# Shaping a minibinder against a cricket cytochrome P450

An arginine on a short helix was the landmark of this site on cytochrome P450 from Gryllus longicercus, offering both a charged tip and a long aliphatic stem. Just before it in the chain lay a β-strand and a loop of mixed hydrophobic and polar residues.

Target sequence, possibly one domain of the protein: MLTFLLAGFDTSAITLQCALYFLAKNPLVQEKALRELQNIFDAAGSTAVTPDTLQRMQYVEMIVYETLRMRPPVFLYIKKAGVDTPLVSSDLVVPAGASVIVSPRTVHMDPKLYPDPHVLDPERFSPENSAKRHPLAFIPFGAGKRACPVMY

Starting minibinder, 67 residues: SINLVIIGFQGDNEVIAPLRRLSKDTLELTVRRYTPDGKVTRRSAEIDPKDADMDAIDDIILELLNQ

All structures and outcomes here were computed rather than measured, with each effect judged by comparing predicted interfaces. Each candidate carried a few swaps in the binder and was compared with the template, meaning the best design up to that point.

## The paired strand and its flanks

In the starting model, the binder's first strand paired with target S99, I101 and S103 through backbone hydrogen bonds. The binder's helix lay against the landmark arginine, R105, while its other strands faced the target loop around D91.

The first candidate combined F to L at position 9, R to I at position 32 and D to K at position 55, and it scored below the template. Binder F9 had rested on target V107, and binder R32 had formed a salt bridge with target D91. The variant could not be placed reliably, so the loss of that bridge and a new positive charge near target R105 were only possible causes.

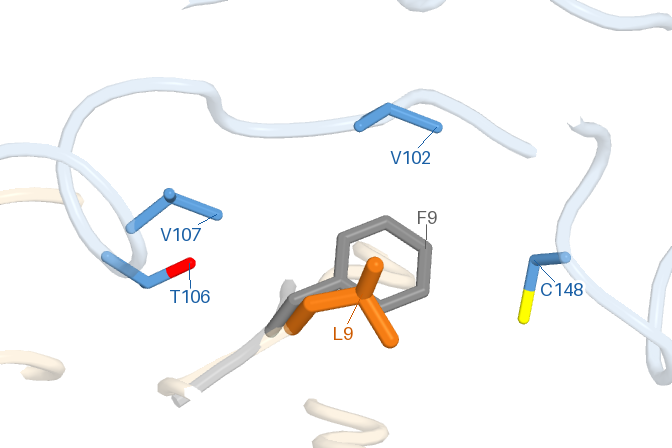
F to L at position 9, overlaid on the earlier pose near target T106 and V107, with the old side chain gray, the new one orange and target residues blue. Only one of the repeated predictions is pictured each time, with dashes for its possible hydrogen bonds; some don't hold up in repeat predictions, and the text doesn't count them.

Swapping V to F at position 5, D to E at position 12 and D to E at position 55 had a negative predicted effect. Binder V5 had sat in the paired strand against target L92 and V94, while both aspartates had little contact. No dependable pose emerged to explain the result.

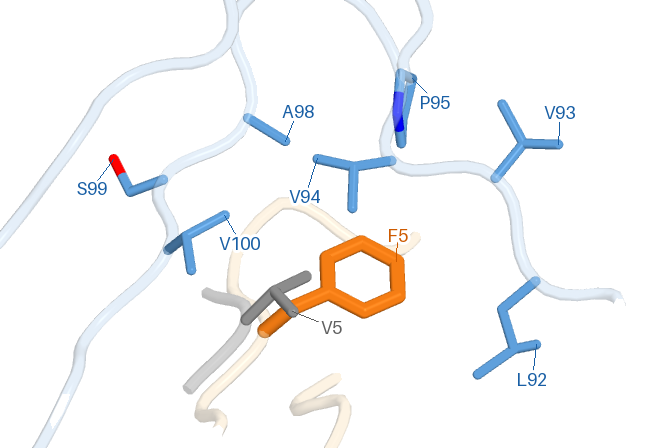
V to F at position 5, beside target L92, V94, P95 and A98.

With I to V at position 2 and D to N at position 58, the design underperformed in silico. Binder I2 had touched target P95, and binder D58 had paired with target R105. The swaps shortened one side chain and neutralized the other, but the resulting contacts were uncertain.

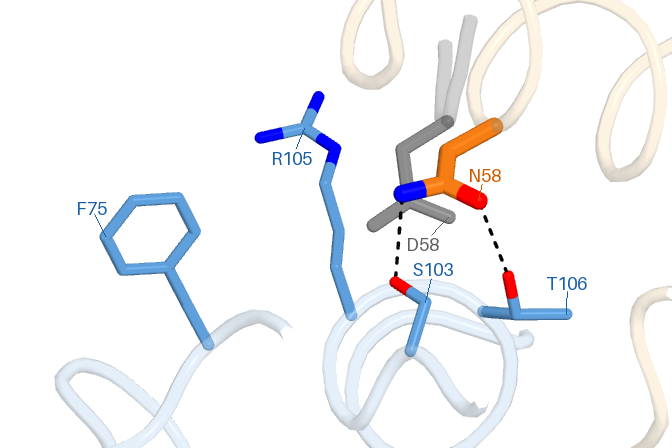
D to N at position 58, among target F75, S103, R105 and T106.

Together, I to A at position 7, D to L at position 55 and D to M at position 59 were expected to reduce affinity. Binder I7 had nestled against target V100, V102 and V150, and binder D59 had bridged to target R105. Alanine may have covered that hydrophobic patch poorly, though there was no trustworthy complex to check.

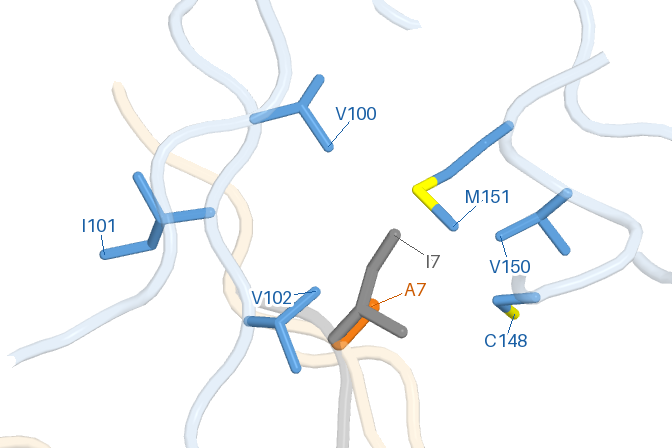
I to A at position 7, overlaid on the earlier pose near target V100, V102 and V150.

## The helix and the outer strands

A candidate with Y to D at position 34, M to S at position 54 and L to F at position 62 scored below the template. Binder Y34 had hydrogen-bonded to target D91, so an aspartate there may have been repelled. On the binder's helix, M54 had met target F75, and L62 had met target R105, T106 and M109. The new arrangement was unresolved.

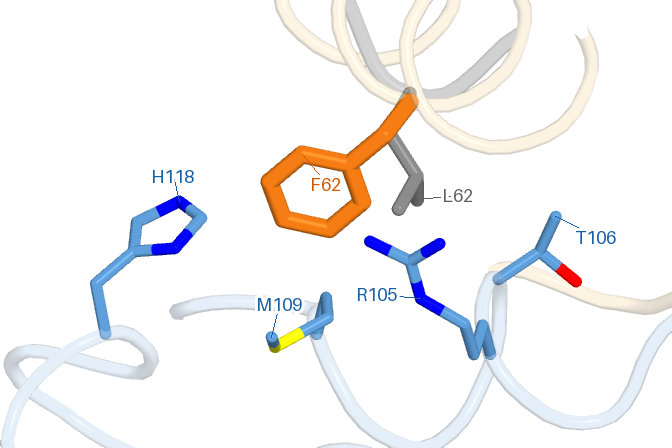
L to F at position 62, overlaid on the earlier pose near target R105, T106 and M109.

The predicted effect of I to E at position 2, R to D at position 32 and L to I at position 62 was negative. The binder had no clear placement. Reversing the charge that had faced target D91 was a plausible cause, as was putting an acid beside the nonpolar target P95.

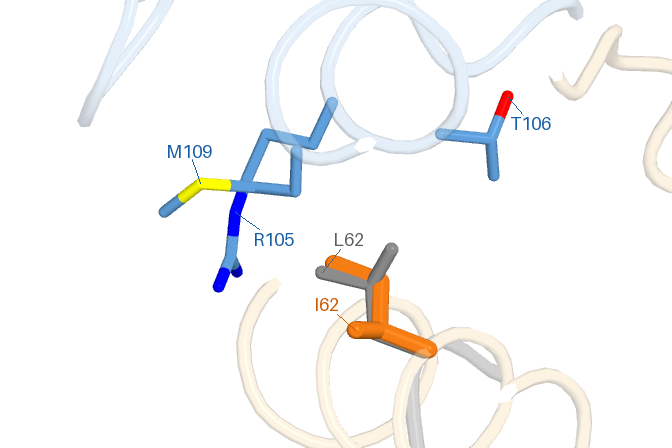
L to I at position 62, overlaid on the earlier pose beside target R105, T106 and M109.

Pairing Q to Y at position 10 with D to L at position 58 underperformed in silico. Binder Q10 had only grazed target D110, whereas binder D58 had made polar bonds to target S103 and R105. A leucine side chain cannot make those bonds, and the model was too uncertain to show anything replacing them.

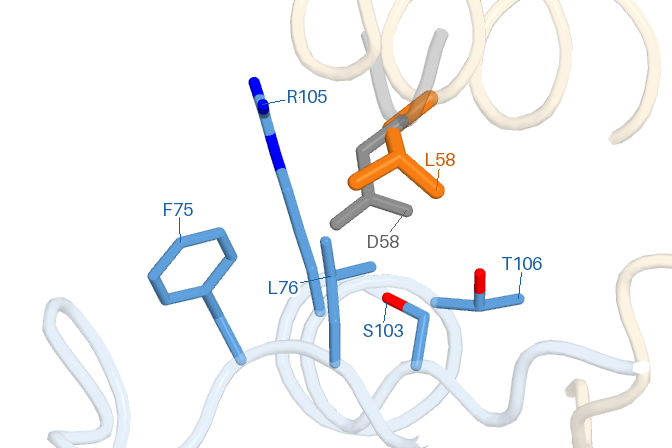
D to L at position 58, near target F75, S103, R105 and T106.

## The first strand and adjoining loops

Swaps of L to F at position 4, I to V at position 16 and R to K at position 32 were expected to reduce affinity. The original residues had contacted the target's strand, its L87 and its D91, respectively. Each swap kept its chemical class, yet no reliable pose emerged, leaving the cause open.

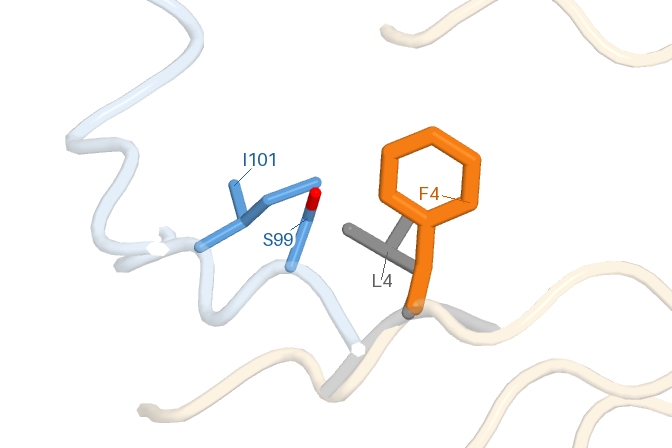
L to F at position 4, beside target S99 and I101.

The candidate carrying I to T at position 2, F to H at position 9 and E to S at position 14 scored below the template. The side chains that had touched target P95 and V107 became more polar, and the one bonded to target S89 became shorter. With the pose uncertain, any of these could have mattered.

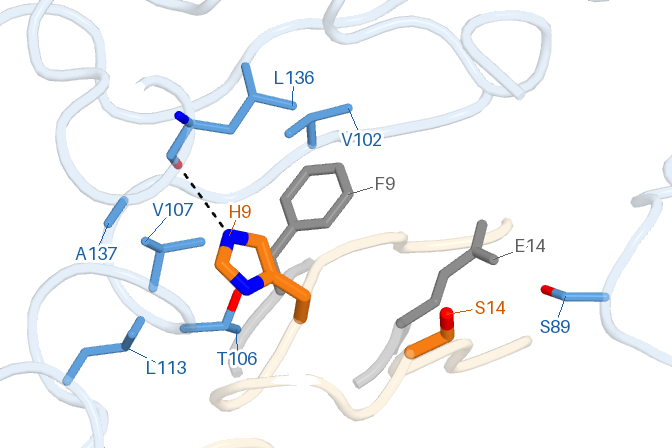
F to H at position 9 and E to S at position 14, with target S89, V107 and L136.

With L to F at position 4, G to Y at position 8 and L to N at position 65, the design scored far above the template and replaced it. Glycine had scarcely reached the target, but binder Y8 lay against target T106 and V107 and hydrogen-bonded to D110. Binder F4 kept leucine's partners, while position 65 traded contact with target T106 for a backbone hydrogen bond to K112.

The pose also shifted. Binder F9 reached target L136 and binder Q10 engaged target D110 and K112, while backbone bonds from binder positions 7, 9 and 11 were lost. Tyrosine filling empty space was an attractive explanation, although no swap was isolated.

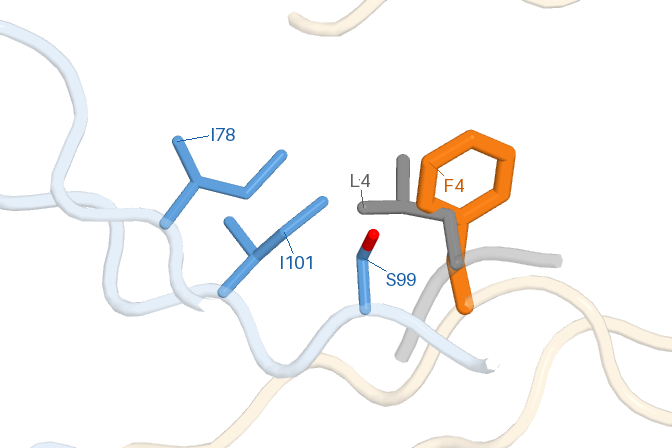
L to F at position 4, with target I78, S99 and I101.

On this template, I to L at position 6, Y to F at position 8 and D to K at position 55 had a strongly negative predicted effect. Binder I6 had touched target I101, and binder D55 had by now formed a salt bridge with target R105. No pose was dependable, but reversing that charge and removing the hydroxyl that bonded to target D110 were both plausible costs.

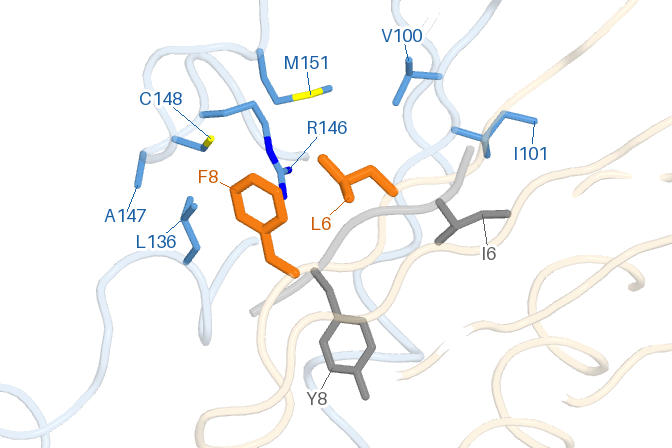
Y to F at position 8 and I to L at position 6, with target I101, L136 and A147.

Combining I to V at position 2, G to A at position 11 and R to K at position 32 underperformed by a wide margin in silico. Binder G11 had sat in a loop skimming target L113 and H134. That loop may have needed glycine's flexibility, or lysine may have suited target D91 less than arginine did, but the complex was too uncertain to tell.

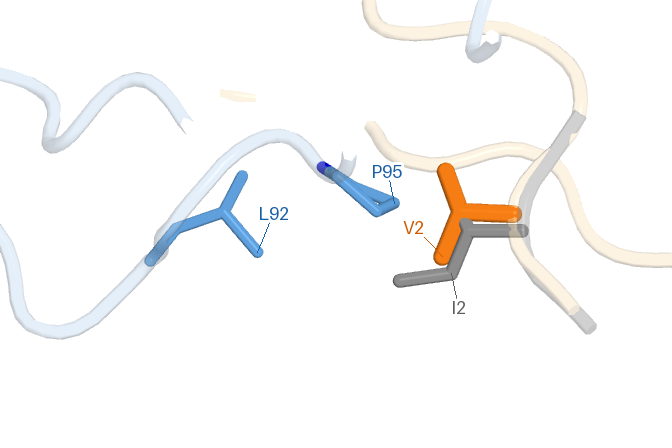
I to V at position 2, near target L92 and P95.

A candidate with I to V at position 7, E to Q at position 14 and D to N at position 58 scored level with the template and was not kept. Binder V7 preserved the backbone pairing with target I101, while binder Q14 lost the hydrogen bond to target S89. Binder N58 still bonded to target S103 and T106 without the R105 salt bridge, suggesting that this charge was dispensable here.

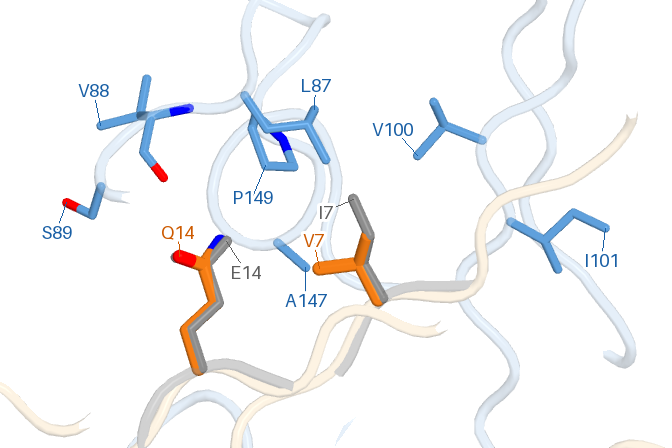
I to V at position 7 and E to Q at position 14, with target S89, I101 and P149.

## Across the sheet

Changing Y to L at position 8 and R to H at position 32 was expected to reduce affinity. Binder L8 still touched target T106 but lost V107 and D110, and binder H32 kept target L92 but lost D91. Both retained some packing, so the missing polar bonds probably mattered.

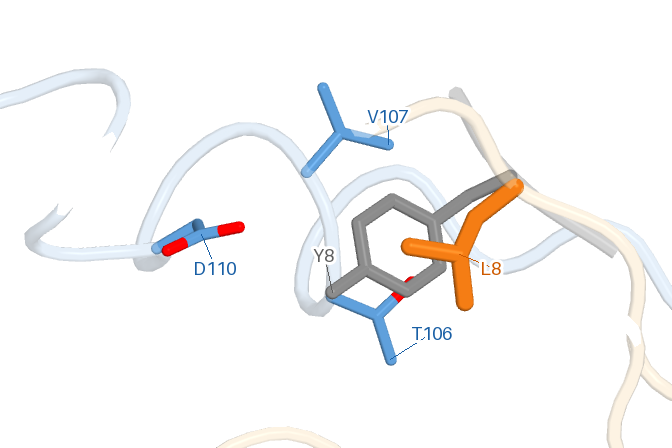
Y to L at position 8, beside target T106, V107 and D110.

The predicted effect of F to L at position 4, I to H at position 6 and R to Q at position 42 was neutral, and the template stayed. Both first-strand residues still rested on target I101. Binder Q42 gave up a salt bridge to target D91, so neither that bridge nor the ring at position 4 appeared essential, though a new bond from binder G11 to target H134 may have compensated.

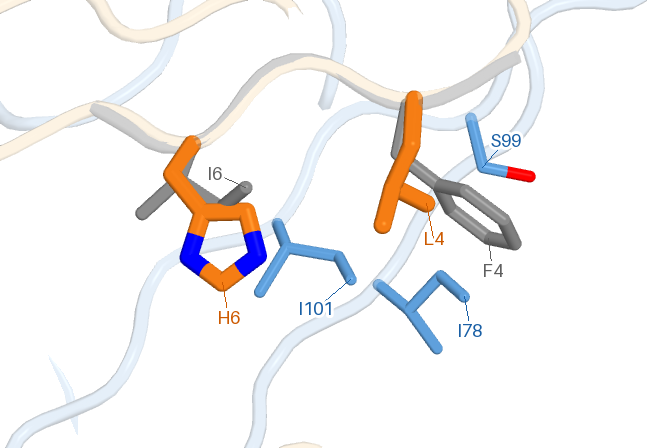
F to L at position 4 and I to H at position 6, near target I78, S99 and I101.

With G to F at position 11, R to N at position 32 and Y to T at position 34, the candidate scored far below the template. Binder R32 and Y34 had both bonded to target D91, and their shorter replacements may have fallen out of reach. Phenylalanine could also have crowded the glycine loop, but no credible pose settled the matter.

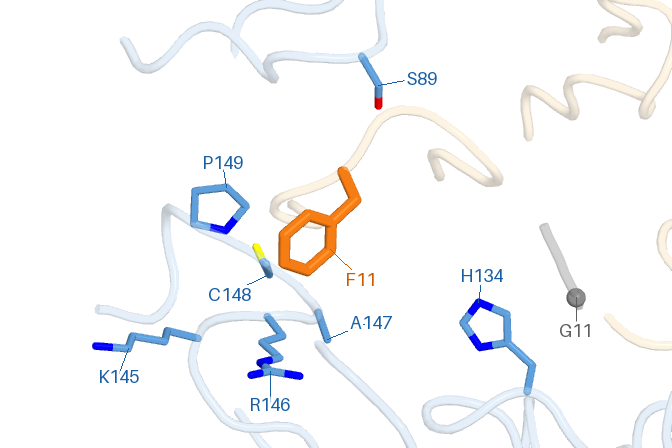
G to F at position 11, overlaid on the earlier pose near target H134, R146 and A147.

The candidate with F to V at position 4, V to F at position 5 and D to E at position 55 outperformed the template in silico and was carried forward. Binder F5 kept the strand pairing and spread over target V94, P95 and A98, while binder I16 picked up target L92. Binder V4 still touched target I101, binder E55 preserved the bridge to target R105, and binder I2 and P18 lost their contacts.

Broader hydrophobic coverage may have helped. The same swaps at positions 5 and 55 had been part of an earlier losing candidate, so their value seemed to depend on the surrounding sequence.

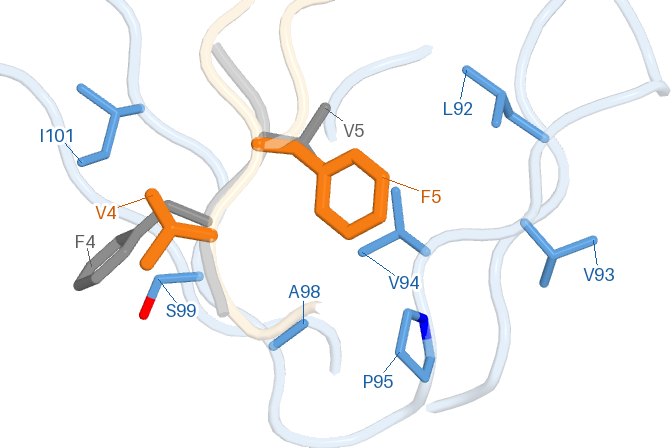
V to F at position 5 and F to V at position 4, with target V94, P95, A98 and I101.

## Along the target's helix

Swapping D to L at position 58 and L to I at position 62 was expected to enhance affinity, and this design became the template. Binder L58 replaced polar bonds with close packing against target F75, S103, R105 and T106, and binder M54 regained target F75. Binder I62 held target T106 and M109 but no longer reached D110.

With binder E55 and D59 satisfying the arginine's charge, leucine could plausibly cover its stem and the nearby aromatic ring. Both swaps had appeared in losing candidates on the starting design, again suggesting that context mattered.

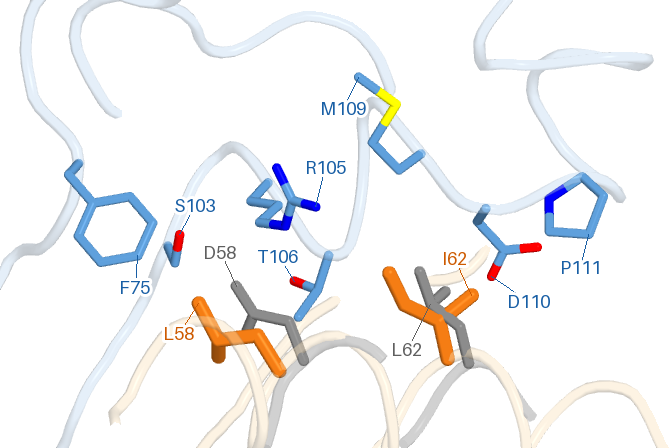
D to L at position 58 and L to I at position 62, with target F75, R105, T106 and M109.

Together, Q to Y at position 10, T to D at position 35 and N to Q at position 66 scored far below the template. Binder Q10 and N66 had both hydrogen-bonded to target D110, while binder T35 had no lasting contact. Disruption around that target aspartate was a reasonable guess, though the variant could not be positioned reliably.

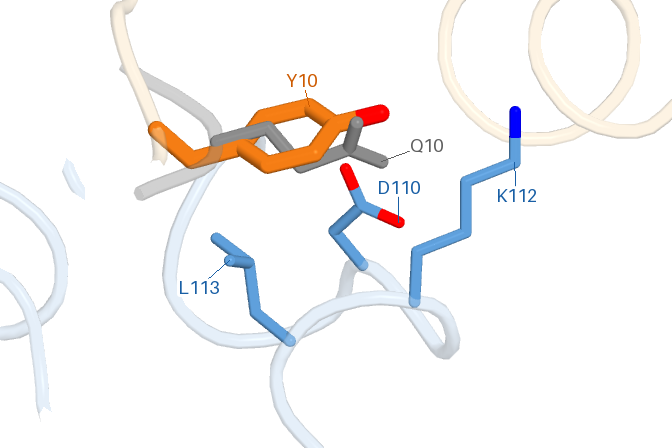
Q to Y at position 10, near target D110, K112 and L113.

## The whole interface

The best design overall carried V4, F5, Y8, E55, L58, I62 and N65 as its changes from the start. It scored far above the starting minibinder, and its interface was predicted with confidence.

Final sequence: SINVFIIYFQGDNEVIAPLRRLSKDTLELTVRRYTPDGKVTRRSAEIDPKDADMEAILDIIIELNNQ

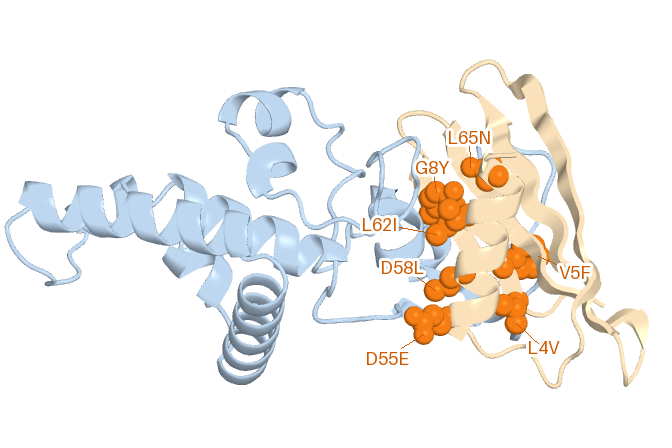
The final complex, with the target pale blue, the binder pale orange and side chains that differ from the start as orange spheres.

Because swaps always came in groups, preferences at single positions remained inferences. The predictions favored a binder strand paired with target S99 and I101, with hydrophobic side chains at positions 5 and 7 and some freedom at 4 and 6. Around target D110 they favored hydrogen-bond donors, namely binder Y8, Q10 and N66, with binder F9 covering target L136 nearby. Target D91 was best served by binder R32 and Y34. At target R105, the favored arrangement was acids at binder positions 55 and 59 beside nonpolar residues at 54, 58 and 62.

The predictions disfavored candidates that replaced binder R32, Y34, F9 or G11, removed the tyrosine at position 8, or put alanine at 7, tyrosine at 10 or lysine at 55. Overall, they favored keeping the strand paired and the target's charged groups partnered, with hydrophobic side chains covering the surface between them.